A lone tryptophan, set among nonpolar side chains and several charged ones, marks this site on a superoxide dismutase from Alphaproteobacteria. The binder is a 121-residue nanobody. Every structure and binding outcome described here comes from computation, not measurement.

Target sequence: MFQLPELEYDEGALEPHISRRTMEFHHGKHHRAYVEGLNAAIAGTRFETMSLEAIIIACASSDSPEERKIFNNAGQHWNHSFFWKCMRPGAGGQPVGPVATLLGDAFGGLPEFREQFIQHGKAHFGSGWLWLVMADDGLEICTTHDADTPFVEGKLPLLVCDLWEHAYYLDYQNQRAEFLARFIDQLADWRFVADALERAGLLVPDEAEAVVMPADATGNN

Starting nanobody: QLQLVESGGGLVQAGGSMRLSCAASGTGVIISMGWHRQAPGKQRELVARIARGFTYYDDSVKGRFTISRDNTKNTVYLQMNSLKVEDTAVYYCAAVDLLLPLSDDDDSIYWGQGTQVTVSS

A model of the two together, with the target as the first chain:
Amino acid sequence: MFQLPELEYDEGALEPHISRRTMEFHHGKHHRAYVEGLNAAIAGTRFETMSLEAIIIACASSDSPEERKIFNNAGQHWNHSFFWKCMRPGAGGQPVGPVATLLGDAFGGLPEFREQFIQHGKAHFGSGWLWLVMADDGLEICTTHDADTPFVEGKLPLLVCDLWEHAYYLDYQNQRAEFLARFIDQLADWRFVADALERAGLLVPDEAEAVVMPADATGNN
Amino acid sequence: QLQLVESGGGLVQAGGSMRLSCAASGTGVIISMGWHRQAPGKQRELVARIARGFTYYDDSVKGRFTISRDNTKNTVYLQMNSLKVEDTAVYYCAAVDLLLPLSDDDDSIYWGQGTQVTVSS
Repeated sequence: MFQLPELEYDEGALEPHISRRTMEFHHGKHHRAYVEGLNAAIAGTRFETMSLEAIIIACASSDSPEERKIFNNAGQHWNHSFFWKCMRPGAGGQPVGPVATLLGDAFGGLPEFREQFIQHGKAHFGSGWLWLVMADDGLEICTTHDADTPFVEGKLPLLVCDLWEHAYYLDYQNQRAEFLARFIDQLADWRFVADALERAGLLVPDEAEAVVMPADATGNN
Repeated sequence: QLQLVESGGGLVQAGGSMRLSCAASGTGVIISMGWHRQAPGKQRELVARIARGFTYYDDSVKGRFTISRDNTKNTVYLQMNSLKVEDTAVYYCAAVDLLLPLSDDDDSIYWGQGTQVTVSS
């Protein structure tokens, strides 16, 4: 039913920030196991015909051990899929236009956002995910435990970084903060963020293309 | 699925005022609502949008139109003041659900059926 999504870039394309070896396991084993676990857990249930997001929402508050297993596999499948999409080889850099304005309004600018993002990820105890979201009052940084996801609470995900040790331990060992710095500086795809905001109606039509800065962004990294 | 029910259109003299309403019902979390209009022989254009505390207005209506939202009723309003003959159009309510931007499917907006606004000289 659900499939492991193909990466939009080669497994080695995120080097040197995320190794090919990490991607082989993280995408090829960990994410695959969640997809397979999800498919097995929903077999013969009402969830077989539901979208991934609908399954996550339906199971989010359940105390049923069976539905907790469904939620955990579905949430991890969704979160990993989003993680791959919000990164791009050679990305990072400086958002401009409306995205930069939103970061300014919420955090004081990109450097302030970067510092707060890293601090939130460092402070998160245990396994989970670190997010940039659009909440009711603007952009917000949050963390979620294990397989949880912020869209269950009505927050629009824009970026996510995996805090589970399998995401970074081969490359960074105990240095989660360095992993997070590399994610923001070199991998986060601000075009993806702009596109998500545009599709949500949070930018003027076609403004998403105006927030992608080609020449200076490549020179400043 | 969201359903949008518009009200408030009609005939008004130039210089007058009119208020459009659009009530949303159904399942989902609405992240933005707005108004588009289509004048005879023209393309549909965005007039105003409200999303999570952010508002946008087309330059042609800025200062004359006000969009607002009553979150307790899932209703959006367009207060139109100082109306001009060129404001004559069919006005459509639009809404975006949280899950639409998360999907890999084509972007889609939920649309109302439209309400005619006619400004007489």

Numbering runs sequentially along each chain, not by an antibody scheme. At the start, the binder's CDR3 lays leucines against target W78, F151, L156 and P157, CDR2 meets the loops around target D136 and L202, and CDR1 touches target A200. Each candidate is made from the best design so far, called the parent, and compared with it.

How does the D107W candidate stack up against the parent on binding?

Prediction: Far behind it. Binder D107, in CDR3, has no steady contact with the target, yet with tryptophan there the nanobody cannot be placed reliably. The contacts do not explain this loss.

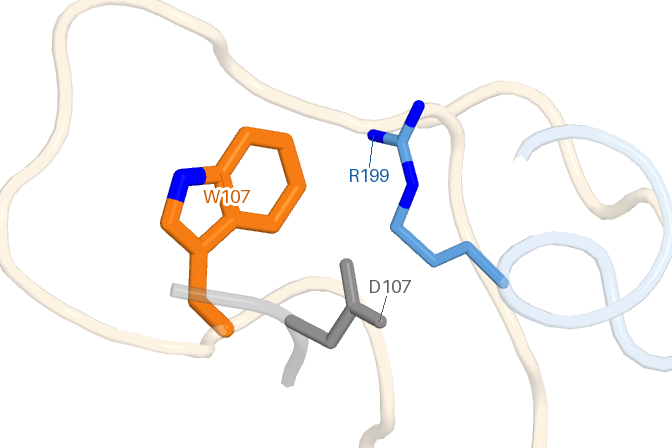
D107W laid onto the parent's pose, with the old side chain gray, the new one orange and target R199 blue. In every panel, a dashed line is a polar contact in that particular model; the text counts only contacts that most of the models share.

Is R49S something I'd regret ordering, binding-wise?

Prediction: Probably; modelled binding gets much worse. In CDR2, R49 rests on target G201 and hydrogen-bonds to the backbone of G201 and L203. The serine candidate has no dependable pose. Serine is probably too short to reach that loop, so the parent keeps its arginine.

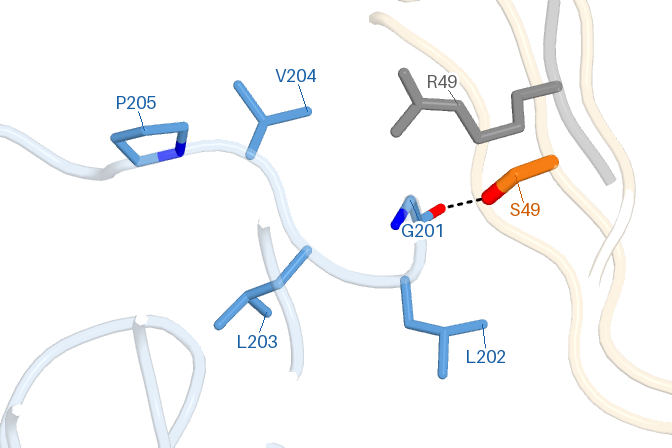
R49S beside the target loop from G201 to P205.

I'm worried R52H with D107Y might wreck binding. Should I be?

Prediction: Yes, binding is expected to worsen sharply. R52, in CDR2, forms a salt bridge with target D136, hydrogen-bonds to the G154 backbone and leans on L202. Histidine is shorter and mostly uncharged, while tyrosine adds bulk at a CDR3 position with no regular partner. No convincing complex emerges, and either change could be responsible.

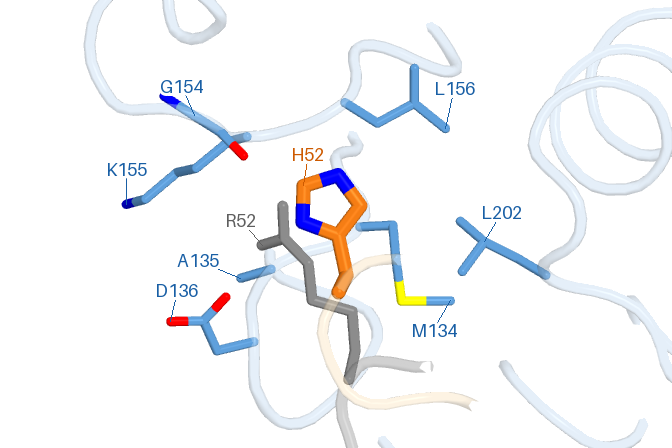
R52H among target residues including M134, D136, G154 and L202.

Should I expect L98Y with P101E to leave binding intact, or alter it?

Prediction: Expect it to be much worse. In CDR3, L98 lies against target F151, G154 and L156, while P101 touches target L156, R199 and A200. The candidate's placement is uncertain. A larger ring or a new charge may fit this mostly nonpolar patch poorly, but their effects cannot be separated.

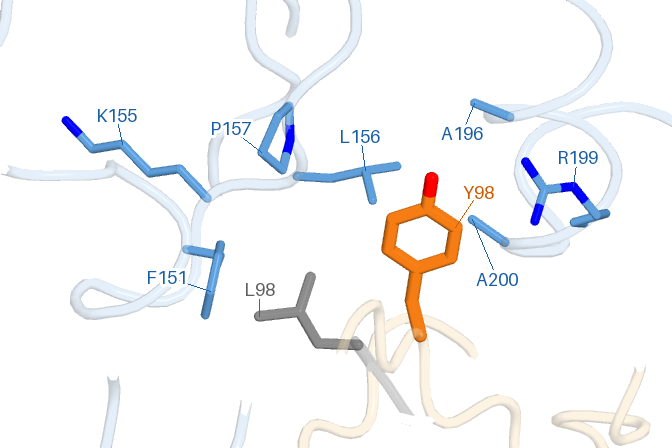
L98Y laid onto the parent's pose, near target F151, K155, L156 and P157.

How would S108Y change the binder's engagement with the target?

Prediction: It greatly strengthens computed engagement. S108, in CDR3, has no lasting target contact, whereas tyrosine lies against target R199. An aromatic ring suits arginine's long chain and flat charged group, which may explain the gain.

The pose also shifts. Binder I31 picks up target L156 and L202, and binder L98 reaches K155, while binder L46, V96 and L99 lose touch with P205, A200 and I57, respectively. This candidate becomes the parent.

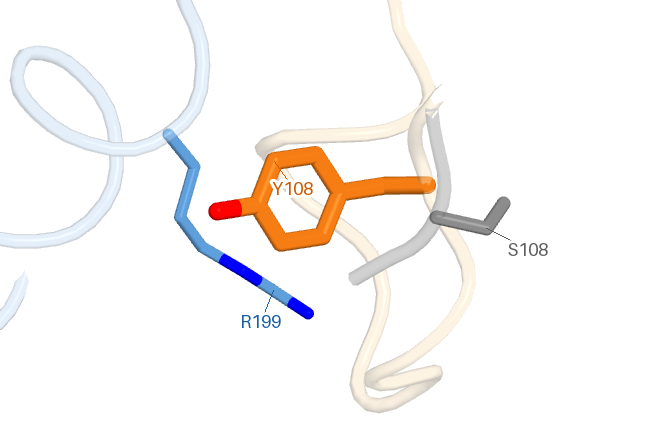
S108Y beside target R199, with the old binder laid onto the new pose.

Would V29Y with R49S hurt how this binder sticks to the target?

Prediction: Yes, it's expected to hurt badly. V29, in CDR1, only grazes target G154, while binder R49 still bonds to the backbone of target G201 and L203. No reliable pose remains. R49S was damaging alone and may account for this result, leaving the effect of V29Y unknown.

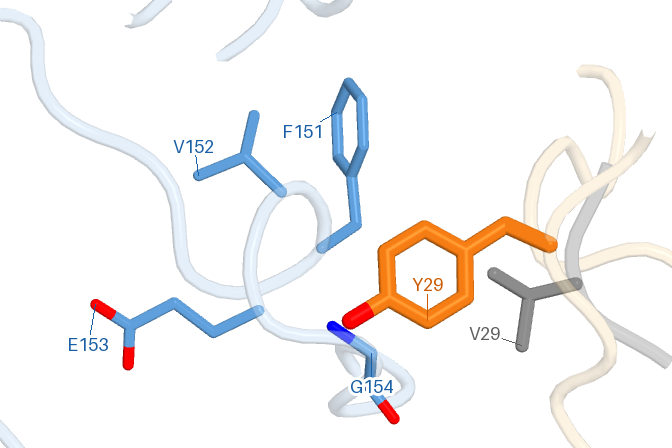
V29Y near target F151, V152, E153 and G154.

How does the candidate with L100Q and S103Q compare with the parent on binding?

Prediction: It ranks far behind. Both CDR3 residues lie by target R199, which L100 brushes and S103 hydrogen-bonds through its own backbone. Glutamine could in principle keep a backbone bond, so these contacts do not readily explain why the pose becomes uncertain.

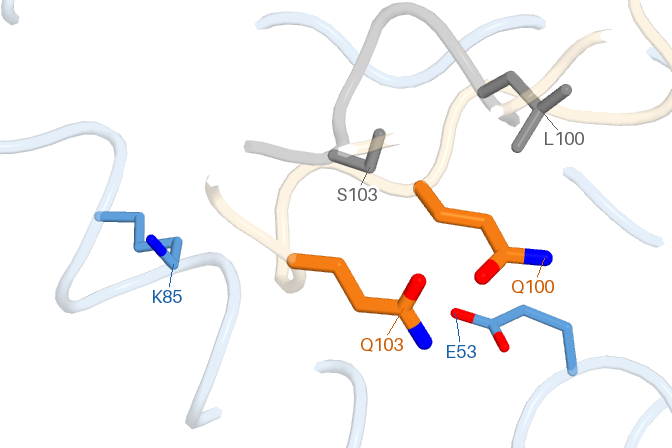
S103Q and L100Q with target E53 and K85.

Would I regret ordering L99Y with L102D?

Prediction: Probably; computed binding falls steeply. In CDR3, L99 touches target E53 and F151, and L102 nestles among target W78, F82, L156 and P157. The candidate finds no clear pose. Burying aspartate's charge among those nonpolar groups is a likely cost, although the bulkier tyrosine may contribute.

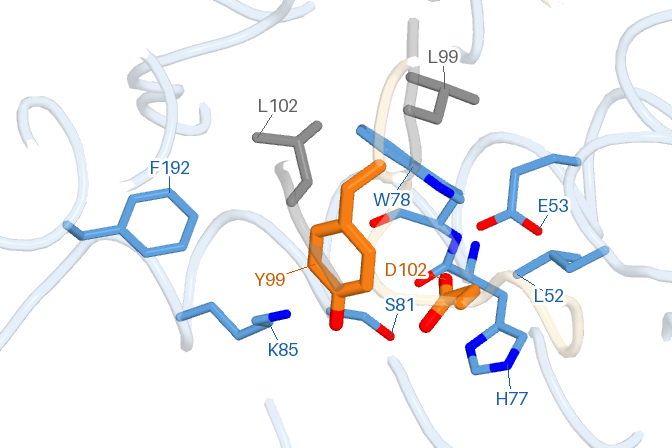
L102D and L99Y laid onto the parent's pose, near target E53, W78 and K85.

Should I worry that R52S with Y56W might wreck binding?

Prediction: Yes, modelled binding is far worse. Serine cannot reproduce binder R52's salt bridge to target D136, and tryptophan enlarges the CDR2 ring resting on target P205. With paired changes and no trustworthy pose, the cause stays open.

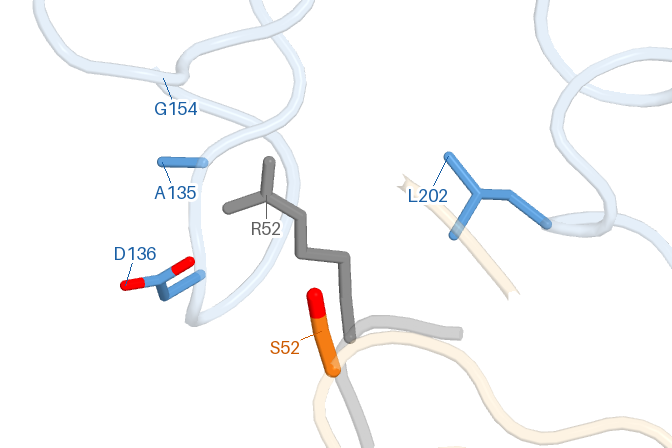
R52S laid onto the parent's pose, with target A135, D136, G154 and L202.

Should I expect R52L with P101V to leave binding intact, or alter it?

Prediction: Expect it to improve. In CDR2, L52 gives up arginine's bonds to target D136 and G154, keeps L202, and gains M134 and A135. In CDR3, V101 retains proline's contact with target R199 but not with A196 or A200.

As the pose shifts, binder L46 and L99 regain target P205 and I57, and binder F54 meets G138. Losses include binder I31 on L202 and L98 on F151. Nonpolar packing at position 52 may make up for the salt bridge, though neither change is tested alone. Both carry forward into the new parent.

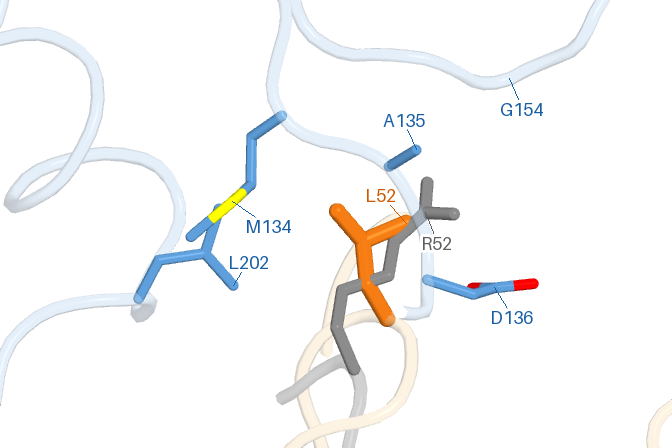
R52L with target M134, A135, D136, G154 and L202.

How would G53I with V96I affect the binder's engagement with the target?

Prediction: It weakens modelled engagement. G53, in CDR2, hydrogen-bonds through its backbone to target D136, and isoleucine trades that for contact with D137. In CDR3, I96 settles against target A200, which valine only skims. Binder D104 gains a salt bridge to target K85, but binder R49 loses its bonds to G201 and L203. Added bulk at either position may displace CDR2.

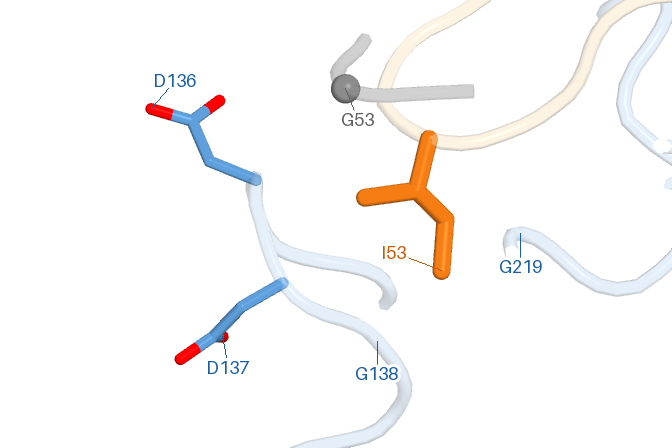
G53I near target D136, D137 and G138.

Would S32F with L102S hurt how this binder sticks?

Prediction: Yes, a large loss is expected. S32, in CDR1, hydrogen-bonds to the backbone of target A200, and L102, in CDR3, sits against target W78, F151 and P157. Phenylalanine lacks the hydroxyl for that bond, and serine offers little nonpolar surface. Either could explain why the candidate cannot be placed with confidence.

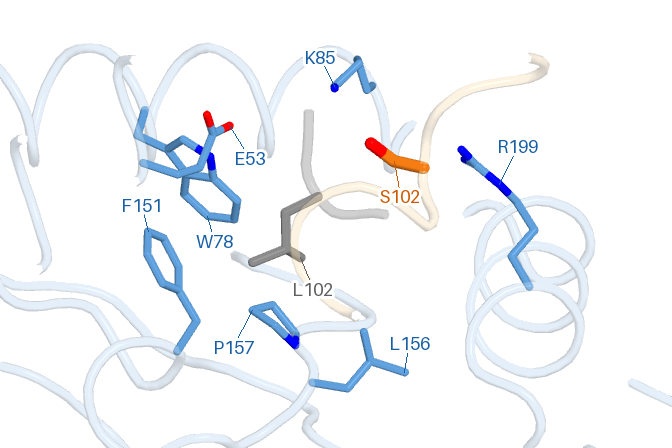
L102S laid onto the parent's pose, near target W78, F151, L156 and P157.

How does the candidate with R49L and F54W stack up against the parent?

Prediction: Far behind it. In CDR2, L49 still touches target G201 but loses arginine's hydrogen bonds, while W54 keeps target M134 and G138 and loses D137. Binder L98 and V101 gain contacts, and D104 loses its salt bridge to target R199. As with R49S, the missing bonds to the target's backbone are a plausible cause, though F54W may share the blame.

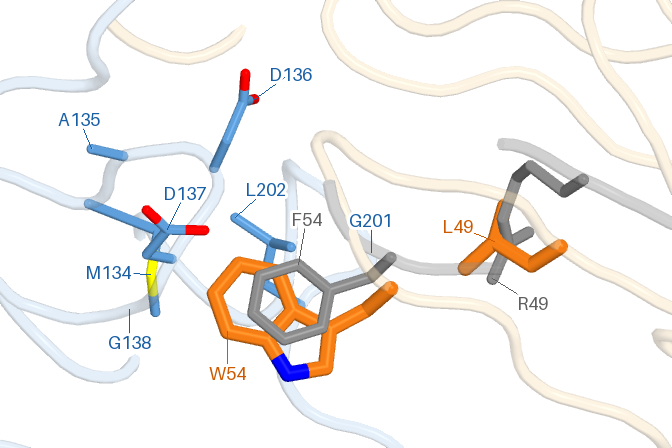
F54W and R49L with target residues including M134, D137, G138 and G201.

Is G53H something I'd regret ordering?

Prediction: Probably; computed binding gets worse. Histidine in CDR2 rests against target D136, but glycine's backbone hydrogen bonds to that residue disappear. Binder V101 gains target A200, and D104 switches its salt bridge from target R199 to K85. Together with the G53I candidate, this suggests that a bulky side chain keeps the backbones apart.

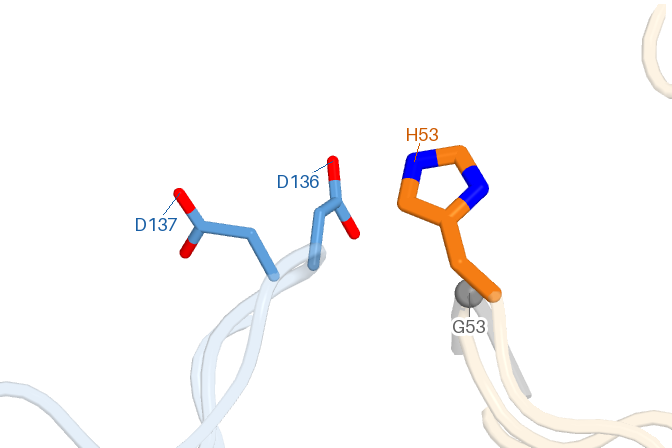
G53H beside target D136 and D137.

The best design of the series carries R52L, P101V and S108Y. It ranks far above the start on predicted binding, and its interface is modelled with confidence.

Final nanobody: QLQLVESGGGLVQAGGSMRLSCAASGTGVIISMGWHRQAPGKQRELVARIALGFTYYDDSVKGRFTISRDNTKNTVYLQMNSLKVEDTAVYYCAAVDLLLVLSDDDDYIYWGQGTQVTVSS

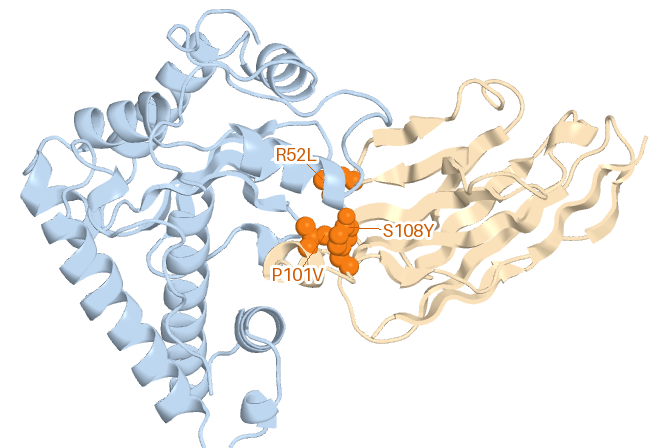
The final complex, with the target pale blue, the binder pale orange and the side chains changed by R52L, P101V and S108Y as orange spheres.

For this target, the predictions favor a nonpolar CDR3 core, with leucines at 98, 99 and 102 covering target I57, W78, F151, L156 and P157. They also favor tyrosine at binder 108 against target R199, the only gain traced to a single change. Binder V101, D104 and D105 gather around the same arginine.

Along the target's loops, they favor arginine at binder 49 to reach the backbone of G201 and L203, and glycine at 53 to lie close to D136. Leucine at binder 52, facing target M134, A135 and L202, is supported only in combination with V101. Binder S32 bonds to the A200 backbone and F54 and Y56 supply aromatic packing, though these, like the CDR3 leucines, are varied only in pairs.

The predictions argue against shortening binder R49, adding bulk at G53, or placing large aromatics at 107 despite its lack of steady contact. More tentatively, they disfavor polar or charged side chains at binder 102.